# Nanobody replacements against a Pasteurellaceae helix-turn-helix protein

The target is a helix-turn-helix domain-containing protein from Pasteurellaceae, and the sequence used may be just one domain of it.

Target sequence: MTTQSETIQTIEQAQSVQPYQKKLINIEEVKAITGFSTTTIYKLMNKGEFPKAKKCGRSTRWRLADIESYIAS

Starting nanobody (VHH): EVQLVESGGGLVQPGGSLRLSCAASGFPFYIYYMSWVRQAPGKGLEWVSYISGYLGTANYADSVKGRFTISRDNSKNTLYLQMNSLRAEDTASYYCARYIILRREFSVWGQGTLVTVSS

The predicted pose of the binder on its target:
């Protein structure tokens, strides 16, 4: 049930909201578009005041859409 | 080499329309906010509009709302400004700029393209 629901949601997102489907960006790209330092980003994350990162293996990534929504708030 | 190159300016009558283009190169265009800024003859810089890189969220100065539309095509690394219902006070050099919205800073500028609105 849970696995099937996740697959269905992913398919629906891909079919309904296309070409800006969530793109993952790295710390250097987050710094570039926000103007924040690495220290500031992690300080804000620890305080719950910045979008949470996603671990992709050993890499840390953010959804670009989440960063843009944060900037717009 | 990071570059922004504007085009599409010219002479137009009041009430007319123009579409400006800005070709970007040398950086990952799709992650950056982009902005249009203008400078009327003898005046300071006036922010016109910005657009986010991914979601396409746009914002406009009150002076151009409803008349100007900012857009981008990330597949062509190109920023656009559609200007409708042009007025004499829209006469200015229009600059494309890479924008760091949280710092309110423009990190890269184009050379500008002149728009003259006159009878």
């Amino acid at each position: 049930m849970t696995t099937q629901s996740e697959t269905i949601q992913t398919i629906e997102q891909a079919q309904s909201v296309q070409p800006y489907q969530k793109k993952l960006i790295n710390i250097e790209e987050v710094k570039a578009i926000t103007g924040f330092s690495t220290t500031t980003i992690y300080k804000l994350m620890n305080k719950g005041e910045f979008p949470k990162a996603k671990k992709c293996g050993r890499s840390t990534r953010w959804r670009l859409a989440d960063i843009e929504s944060y900037i717009a708030s | 080499e990071v570059q922004l190159v504007e085009s599409g300016g010219g002479l137009v009558q009041p009430g007319g329309s123009l579409r400006l283009s800005c070709a970007a190169s040398g950086f990952p265009f799709y992650i950056y906010y982009m902005s249009w800024v203008r400078q009327a003859p003898g005046k300071g810089l006036e922010w016109v509009s910005y657009i986010s890189g991914y979601l396409g969220t746009a914002n406009y100065a009150d002076s151009v709302k409803g008349r100007f539309t900012i857009s981008r095509d990330n597949s062509k690394n190109t920023l656009y400004l559609q200007m409708n219902s042009l007025r004499a006070e829209d006469t200015a050099s229009y600059y494309c700029a890479r924008y760091i919205i949280l710092r309110r800073e423009f990190s890269v500028w184009g050379q500008g393209t002149l728009v003259t609105v006159s009878s």

The site spans the target's helical residues Y20, Q21, E29, A32 to T34, L64, A65 and E68 to A72, plus loop residues K23, I25, G35 and F36. Numbering is sequential along each chain, with no antibody scheme.

Every structure and binding verdict here comes from computation, not experiment. Each design is made from, and compared with, the working design, meaning the best so far.

## Y to V at position 54, G to L at position 56

Which way does predicted affinity move with Y to V at position 54 and G to L at position 56? Sharply upward, and this becomes the working design.

In CDR2, Y54 hydrogen-bonds to the backbone of the target's Y20 and Q21. V54 gives up those bonds and a contact with target K23, but nestles among Y20, Q21, L64, A65 and E68, keeping its backbone bond to E68. L56 only grazes target V17 and E68, while binder S52 settles against E68. A compact nonpolar side chain may fit better at 54, though the replacements share the credit.

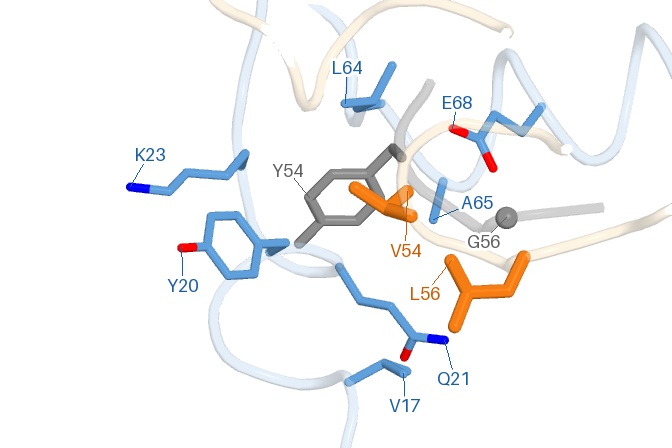
Y to V at position 54 and G to L at position 56 near target Y20, L64 and E68, with old side chains gray, new ones orange and target residues blue. These views use one predicted model apiece and draw its polar contacts as dashes; the text goes by what most predictions agree on, which may be fewer bonds.

## Y to F at position 33

Is Y to F at position 33 favourable or unfavourable for predicted binding? Unfavourable, so Y33 stays.

Both rings rest against the target's I71 from CDR1. The replacement removes only a hydroxyl, and the contacts do not explain why that matters.

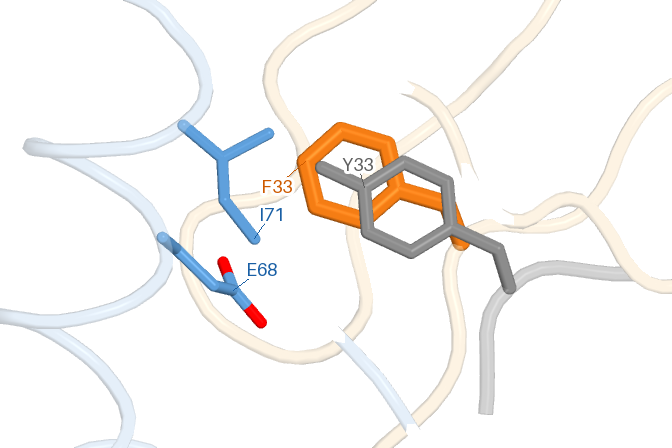
Y to F at position 33, with target E68 and I71.

## Y to D at position 30

Is it true that Y to D at position 30 would favour binding in the model? No; it would disfavour it, and Y30 remains.

This CDR1 ring lies against the target's Y20, K23 and L64. D30 trades that coverage for a salt bridge with K23, the pose shifts, and binder framework residue N74 leaves target Y20. An exposed charge pair probably cannot repay the lost nonpolar contact.

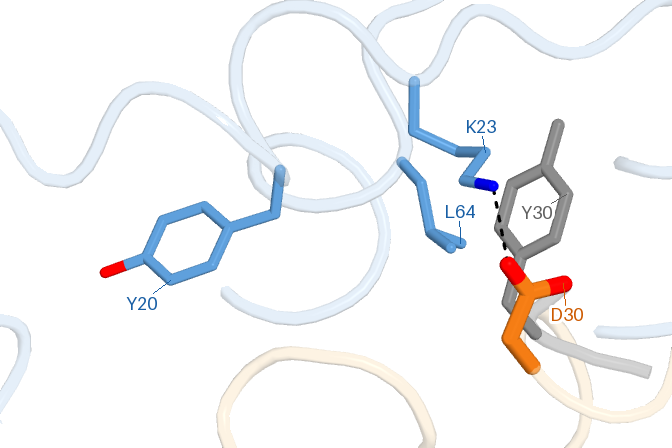
Y to D at position 30, with target Y20, K23 and L64.

## I to F at position 100

Where does I to F at position 100 send predicted affinity? Steeply downward, so I100 is kept.

In CDR3, I100 skims the target's A32 through G35, whereas F100 brushes only A32. Binder N74 gains a backbone hydrogen bond to target Y20, but binder Y32, S52 and I101 lose their packing against A32, E68 and I71, respectively. The larger ring may unsettle the surrounding loops.

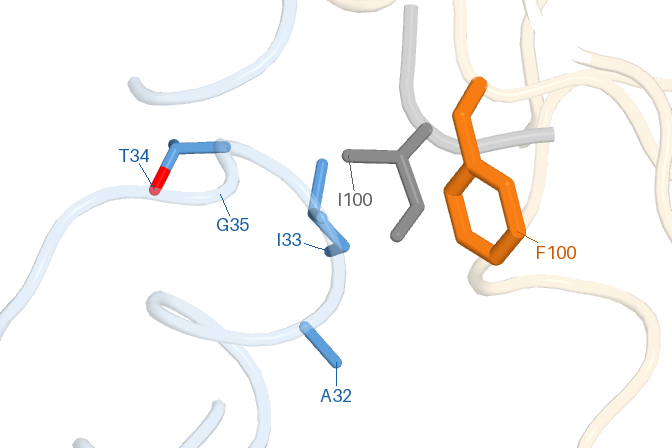
I to F at position 100, with target A32 through G35.

## Y to L at position 32, Y to K at position 33

Are Y to L at position 32 and Y to K at position 33 expected to help or harm binding? They harm it greatly, and both are dropped.

The original CDR1 rings cover the target's A32, I33 and I71. The new design cannot be placed reliably, so its contacts are unknown. Losing aromatic surface and bringing a charge toward I71 are both plausible causes.

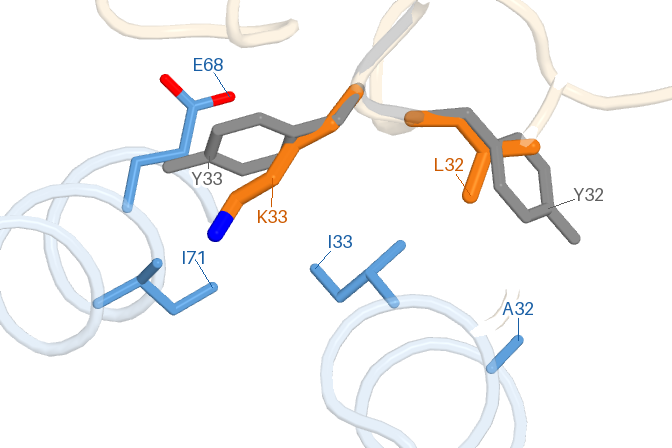
Y to L at position 32 and Y to K at position 33, laid onto the earlier pose near target A32, I33 and I71.

## G to V at position 53, V to T at position 54

True or false: would G to V at position 53 with V to T at position 54 favour predicted binding? False; the pair strongly disfavours it and is discarded.

Both original residues hydrogen-bond to the target's E68 through their backbones. No dependable pose emerges for the new design. V53 may crowd the loop, or T54 may put a hydroxyl against nonpolar surface; the effects cannot be separated.

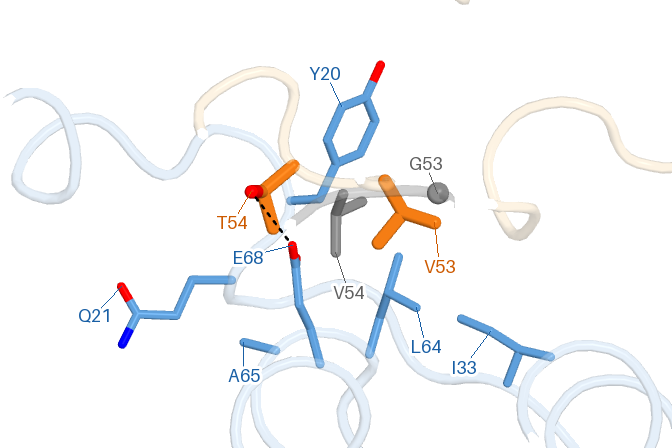
G to V at position 53 and V to T at position 54, with target Y20, L64 and E68.

## G to E at position 53

In which direction does computed affinity go with G to E at position 53? Far downward, so G53 stays.

The model again finds no trustworthy placement, this time after a single replacement. The turn that holds the target's E68 probably needs glycine's small size or backbone freedom, and a nearby negative charge could add repulsion.

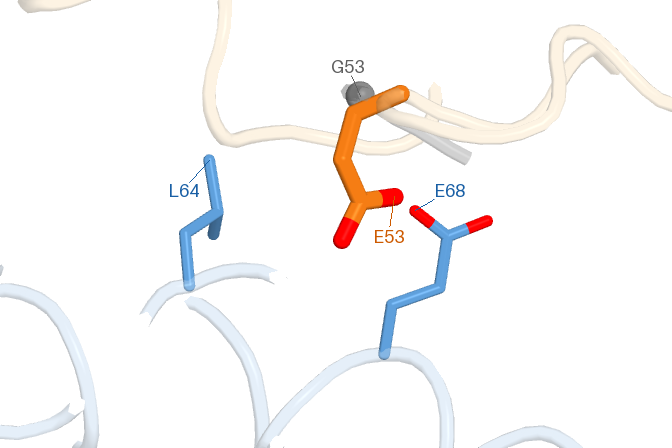
G to E at position 53, with target L64 and E68.

## I to V at position 31

Is I to V at position 31 good or bad for predicted binding? Neither; it looks neutral, and the working design keeps I31.

The shorter CDR1 side chain still meets the target's E29 and I33 but no longer reaches L64. Binder Y33 gains contact with I33, which may compensate.

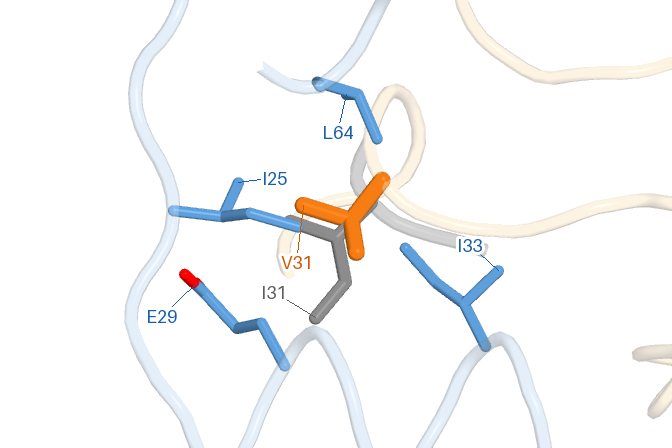
I to V at position 31, with target E29, I33 and L64.

## P to T at position 28

Would P to T at position 28 favour binding in the model? Yes, and this becomes the working design.

Neither residue makes lasting contact with the target, so the interface offers no direct explanation. Removing proline's backbone constraint may help CDR1 settle.

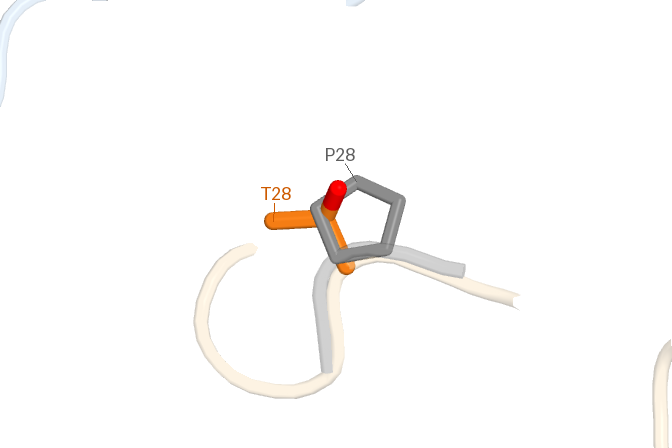
P to T at position 28, with no target residue near enough to draw.

## Y to F at position 30, V to P at position 54

How does predicted affinity respond to Y to F at position 30 and V to P at position 54? It falls a long way, and neither is carried forward.

Both original residues touch the target's Y20 and L64; the new pose is too uncertain to read. Proline lacks the backbone NH that position 54 likely offers target E68, but F30's missing hydroxyl could also contribute.

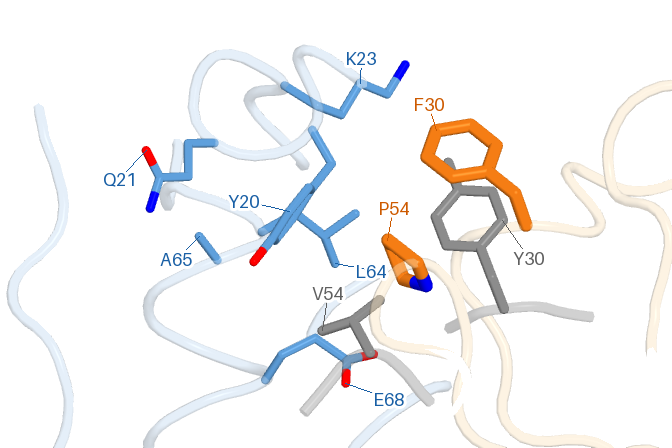
Y to F at position 30 and V to P at position 54, with target Y20, K23, L64 and E68.

## R to H at position 103

Is R to H at position 103 favourable or unfavourable for modelled binding? Unfavourable, so R103 remains.

Either CDR3 residue lies against the target's G35, while contact with target I33 passes from binder Y32 to Y33. These small changes leave the cause unclear, though arginine's reach may suit the exposed loop backbone.

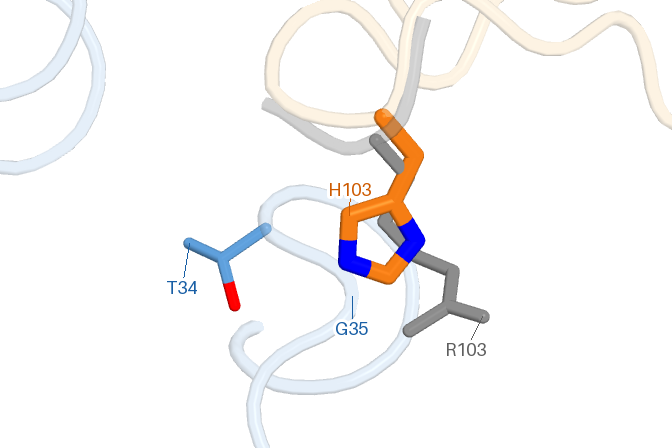
R to H at position 103, with target T34 and G35.

## I to P at position 101

Is it true that I to P at position 101 would favour predicted binding? It is, and P101 joins the working design.

Proline preserves isoleucine's nonpolar contact with the target's I71. With no new partner to explain the gain, one possibility is that its ring steadies CDR3 in a suitable shape.

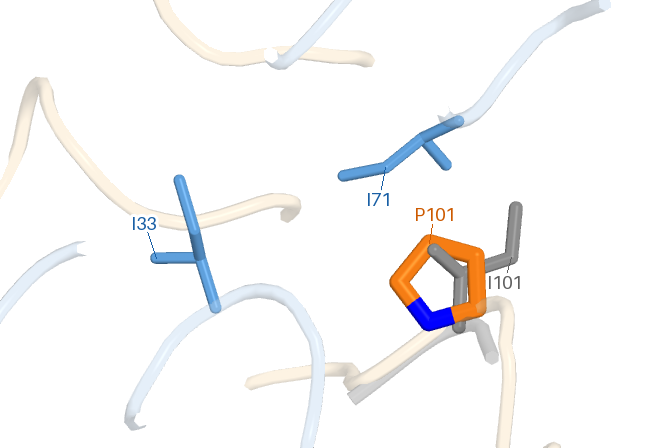
I to P at position 101, with target I33 and I71.

## V to N at position 54

Which way does expected affinity move with V to N at position 54? Sharply downward, so V54 stays.

N54 hydrogen-bonds to the target's E68 but abandons Y20, L64 and A65. The pose shifts, and binder S52 and G53 lose their bonds to E68, while binder I100 and L102 pick up target T34 and Y70. A polar amide seems a poor substitute for valine's snug fit.

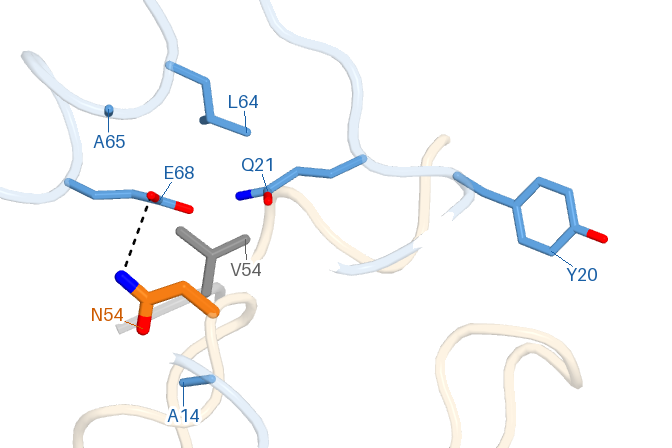
V to N at position 54, with target Y20, L64, A65 and E68.

## Y to T at position 33

Does Y to T at position 33 help or harm predicted binding? It harms it greatly, and Y33 is retained.

Threonine appears too short to reach the target's I71 and finds no stable partner. New contacts from binder L55 to target S69 and binder L102 to target Y70 do not make up the loss. Since F also falls short here, the whole tyrosine seems useful.

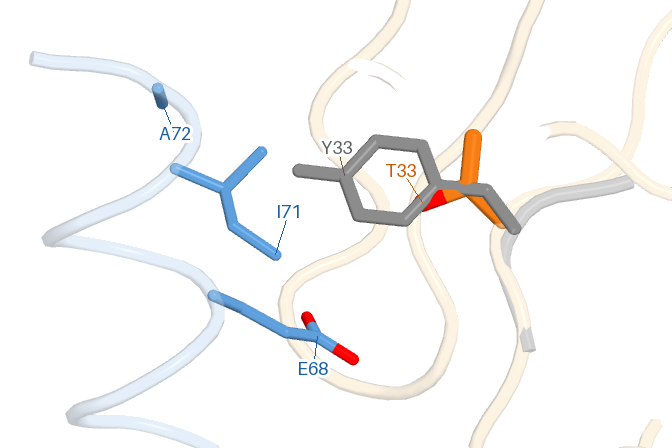
Y to T at position 33, with target E68, I71 and A72.

## V to M at position 54

True or false: would V to M at position 54 favour computed binding? False; it strongly disfavours it, and V54 remains.

M54 touches only the target's K23, giving up valine's contacts and backbone bond to E68. Binder S52 and L55 lose packing against target E68 and A65, although binder L102 gains Y70. Methionine is nonpolar too, so shape appears to matter alongside hydrophobicity.

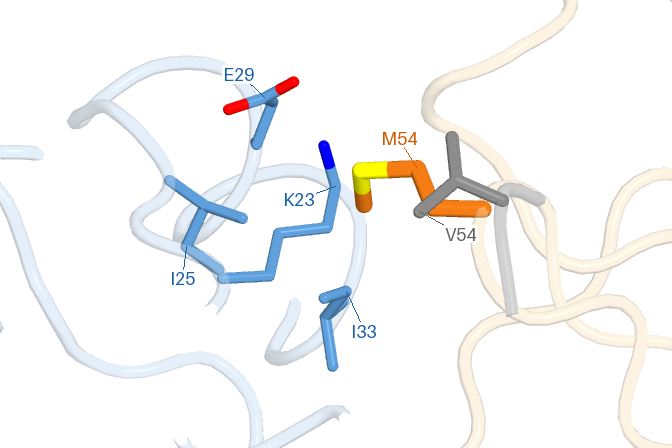
V to M at position 54, with the old binder laid onto the new pose near target K23, I25, E29 and I33.

## Y to F at position 30, G to D at position 53

Where do Y to F at position 30 and G to D at position 53 take predicted affinity? Far downward, and both are set aside.

No reliable pose shows whether F30 keeps tyrosine's hold on the target's Y20, K23 and L64. D53 puts an acidic side chain where glycine bonds to target E68. The result with E53 makes it the likelier cause, but F30 is never tested alone.

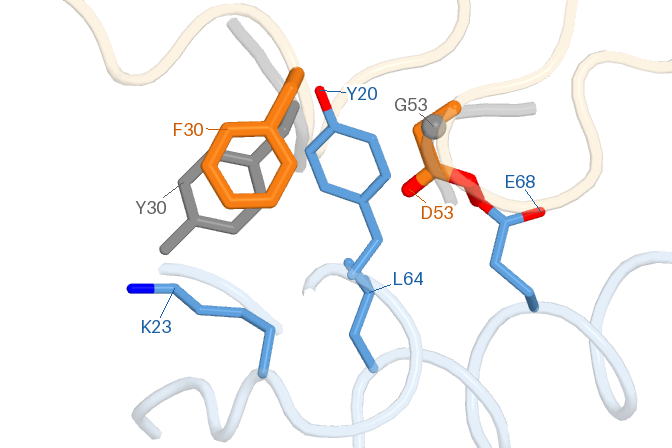
Y to F at position 30 and G to D at position 53, with target Y20, K23, L64 and E68.

## S to D at position 52, L to Y at position 102

Are S to D at position 52 and L to Y at position 102 favourable or unfavourable for predicted binding? Very unfavourable, so the working design stands.

S52 hydrogen-bonds to the target's E68, and L102 fits against target T34, F36 and I71. The model cannot place the new design with confidence. Aspartate may repel E68, tyrosine may overfill leucine's space, or both.

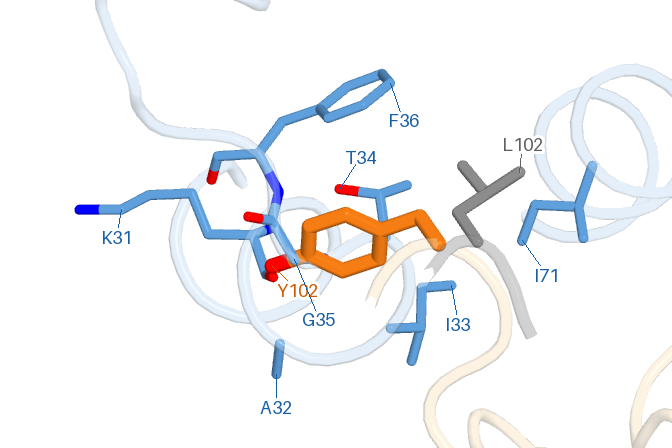
L to Y at position 102, laid onto the earlier pose near target T34, F36 and I71.

## The resulting nanobody

The best design carries T28, V54, L56 and P101. It is predicted to bind far better than the start, with a confidently modelled interface.

Final sequence: EVQLVESGGGLVQPGGSLRLSCAASGFTFYIYYMSWVRQAPGKGLEWVSYISGVLLTANYADSVKGRFTISRDNSKNTLYLQMNSLRAEDTASYYCARYIPLRREFSVWGQGTLVTVSS

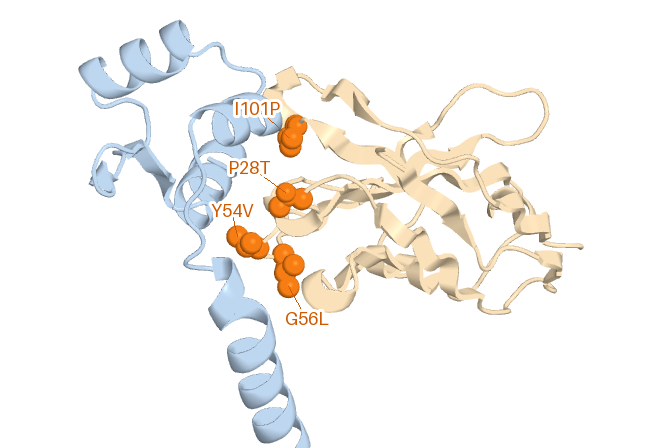
The whole final complex, with the target pale blue, the binder pale orange and side chains that differ from the start as orange spheres.

## What this target wants

The predictions favour a CDR2 that grips the target's E68 through S52 and the backbones of G53, V54 and L55. Position 53 appears to need glycine, and position 54 a compact, branched, nonpolar side chain against target Y20, L64 and A65.

In CDR1, they favour tyrosine at 30 for target Y20, K23 and L64, and at 33 for target I71. Binder Y32 covers target A32 and I33, and either I or V serves at 31. In CDR3, they favour I over F at 100, P at 101 and R over H at 103, with L102 against target T34, F36 and I71. Away from the interface, T is preferred to P at 28.

The predictions argue against acidic side chains near target E68, long or polar ones at binder position 54, and trading broad nonpolar contact for an isolated salt bridge or hydrogen bond.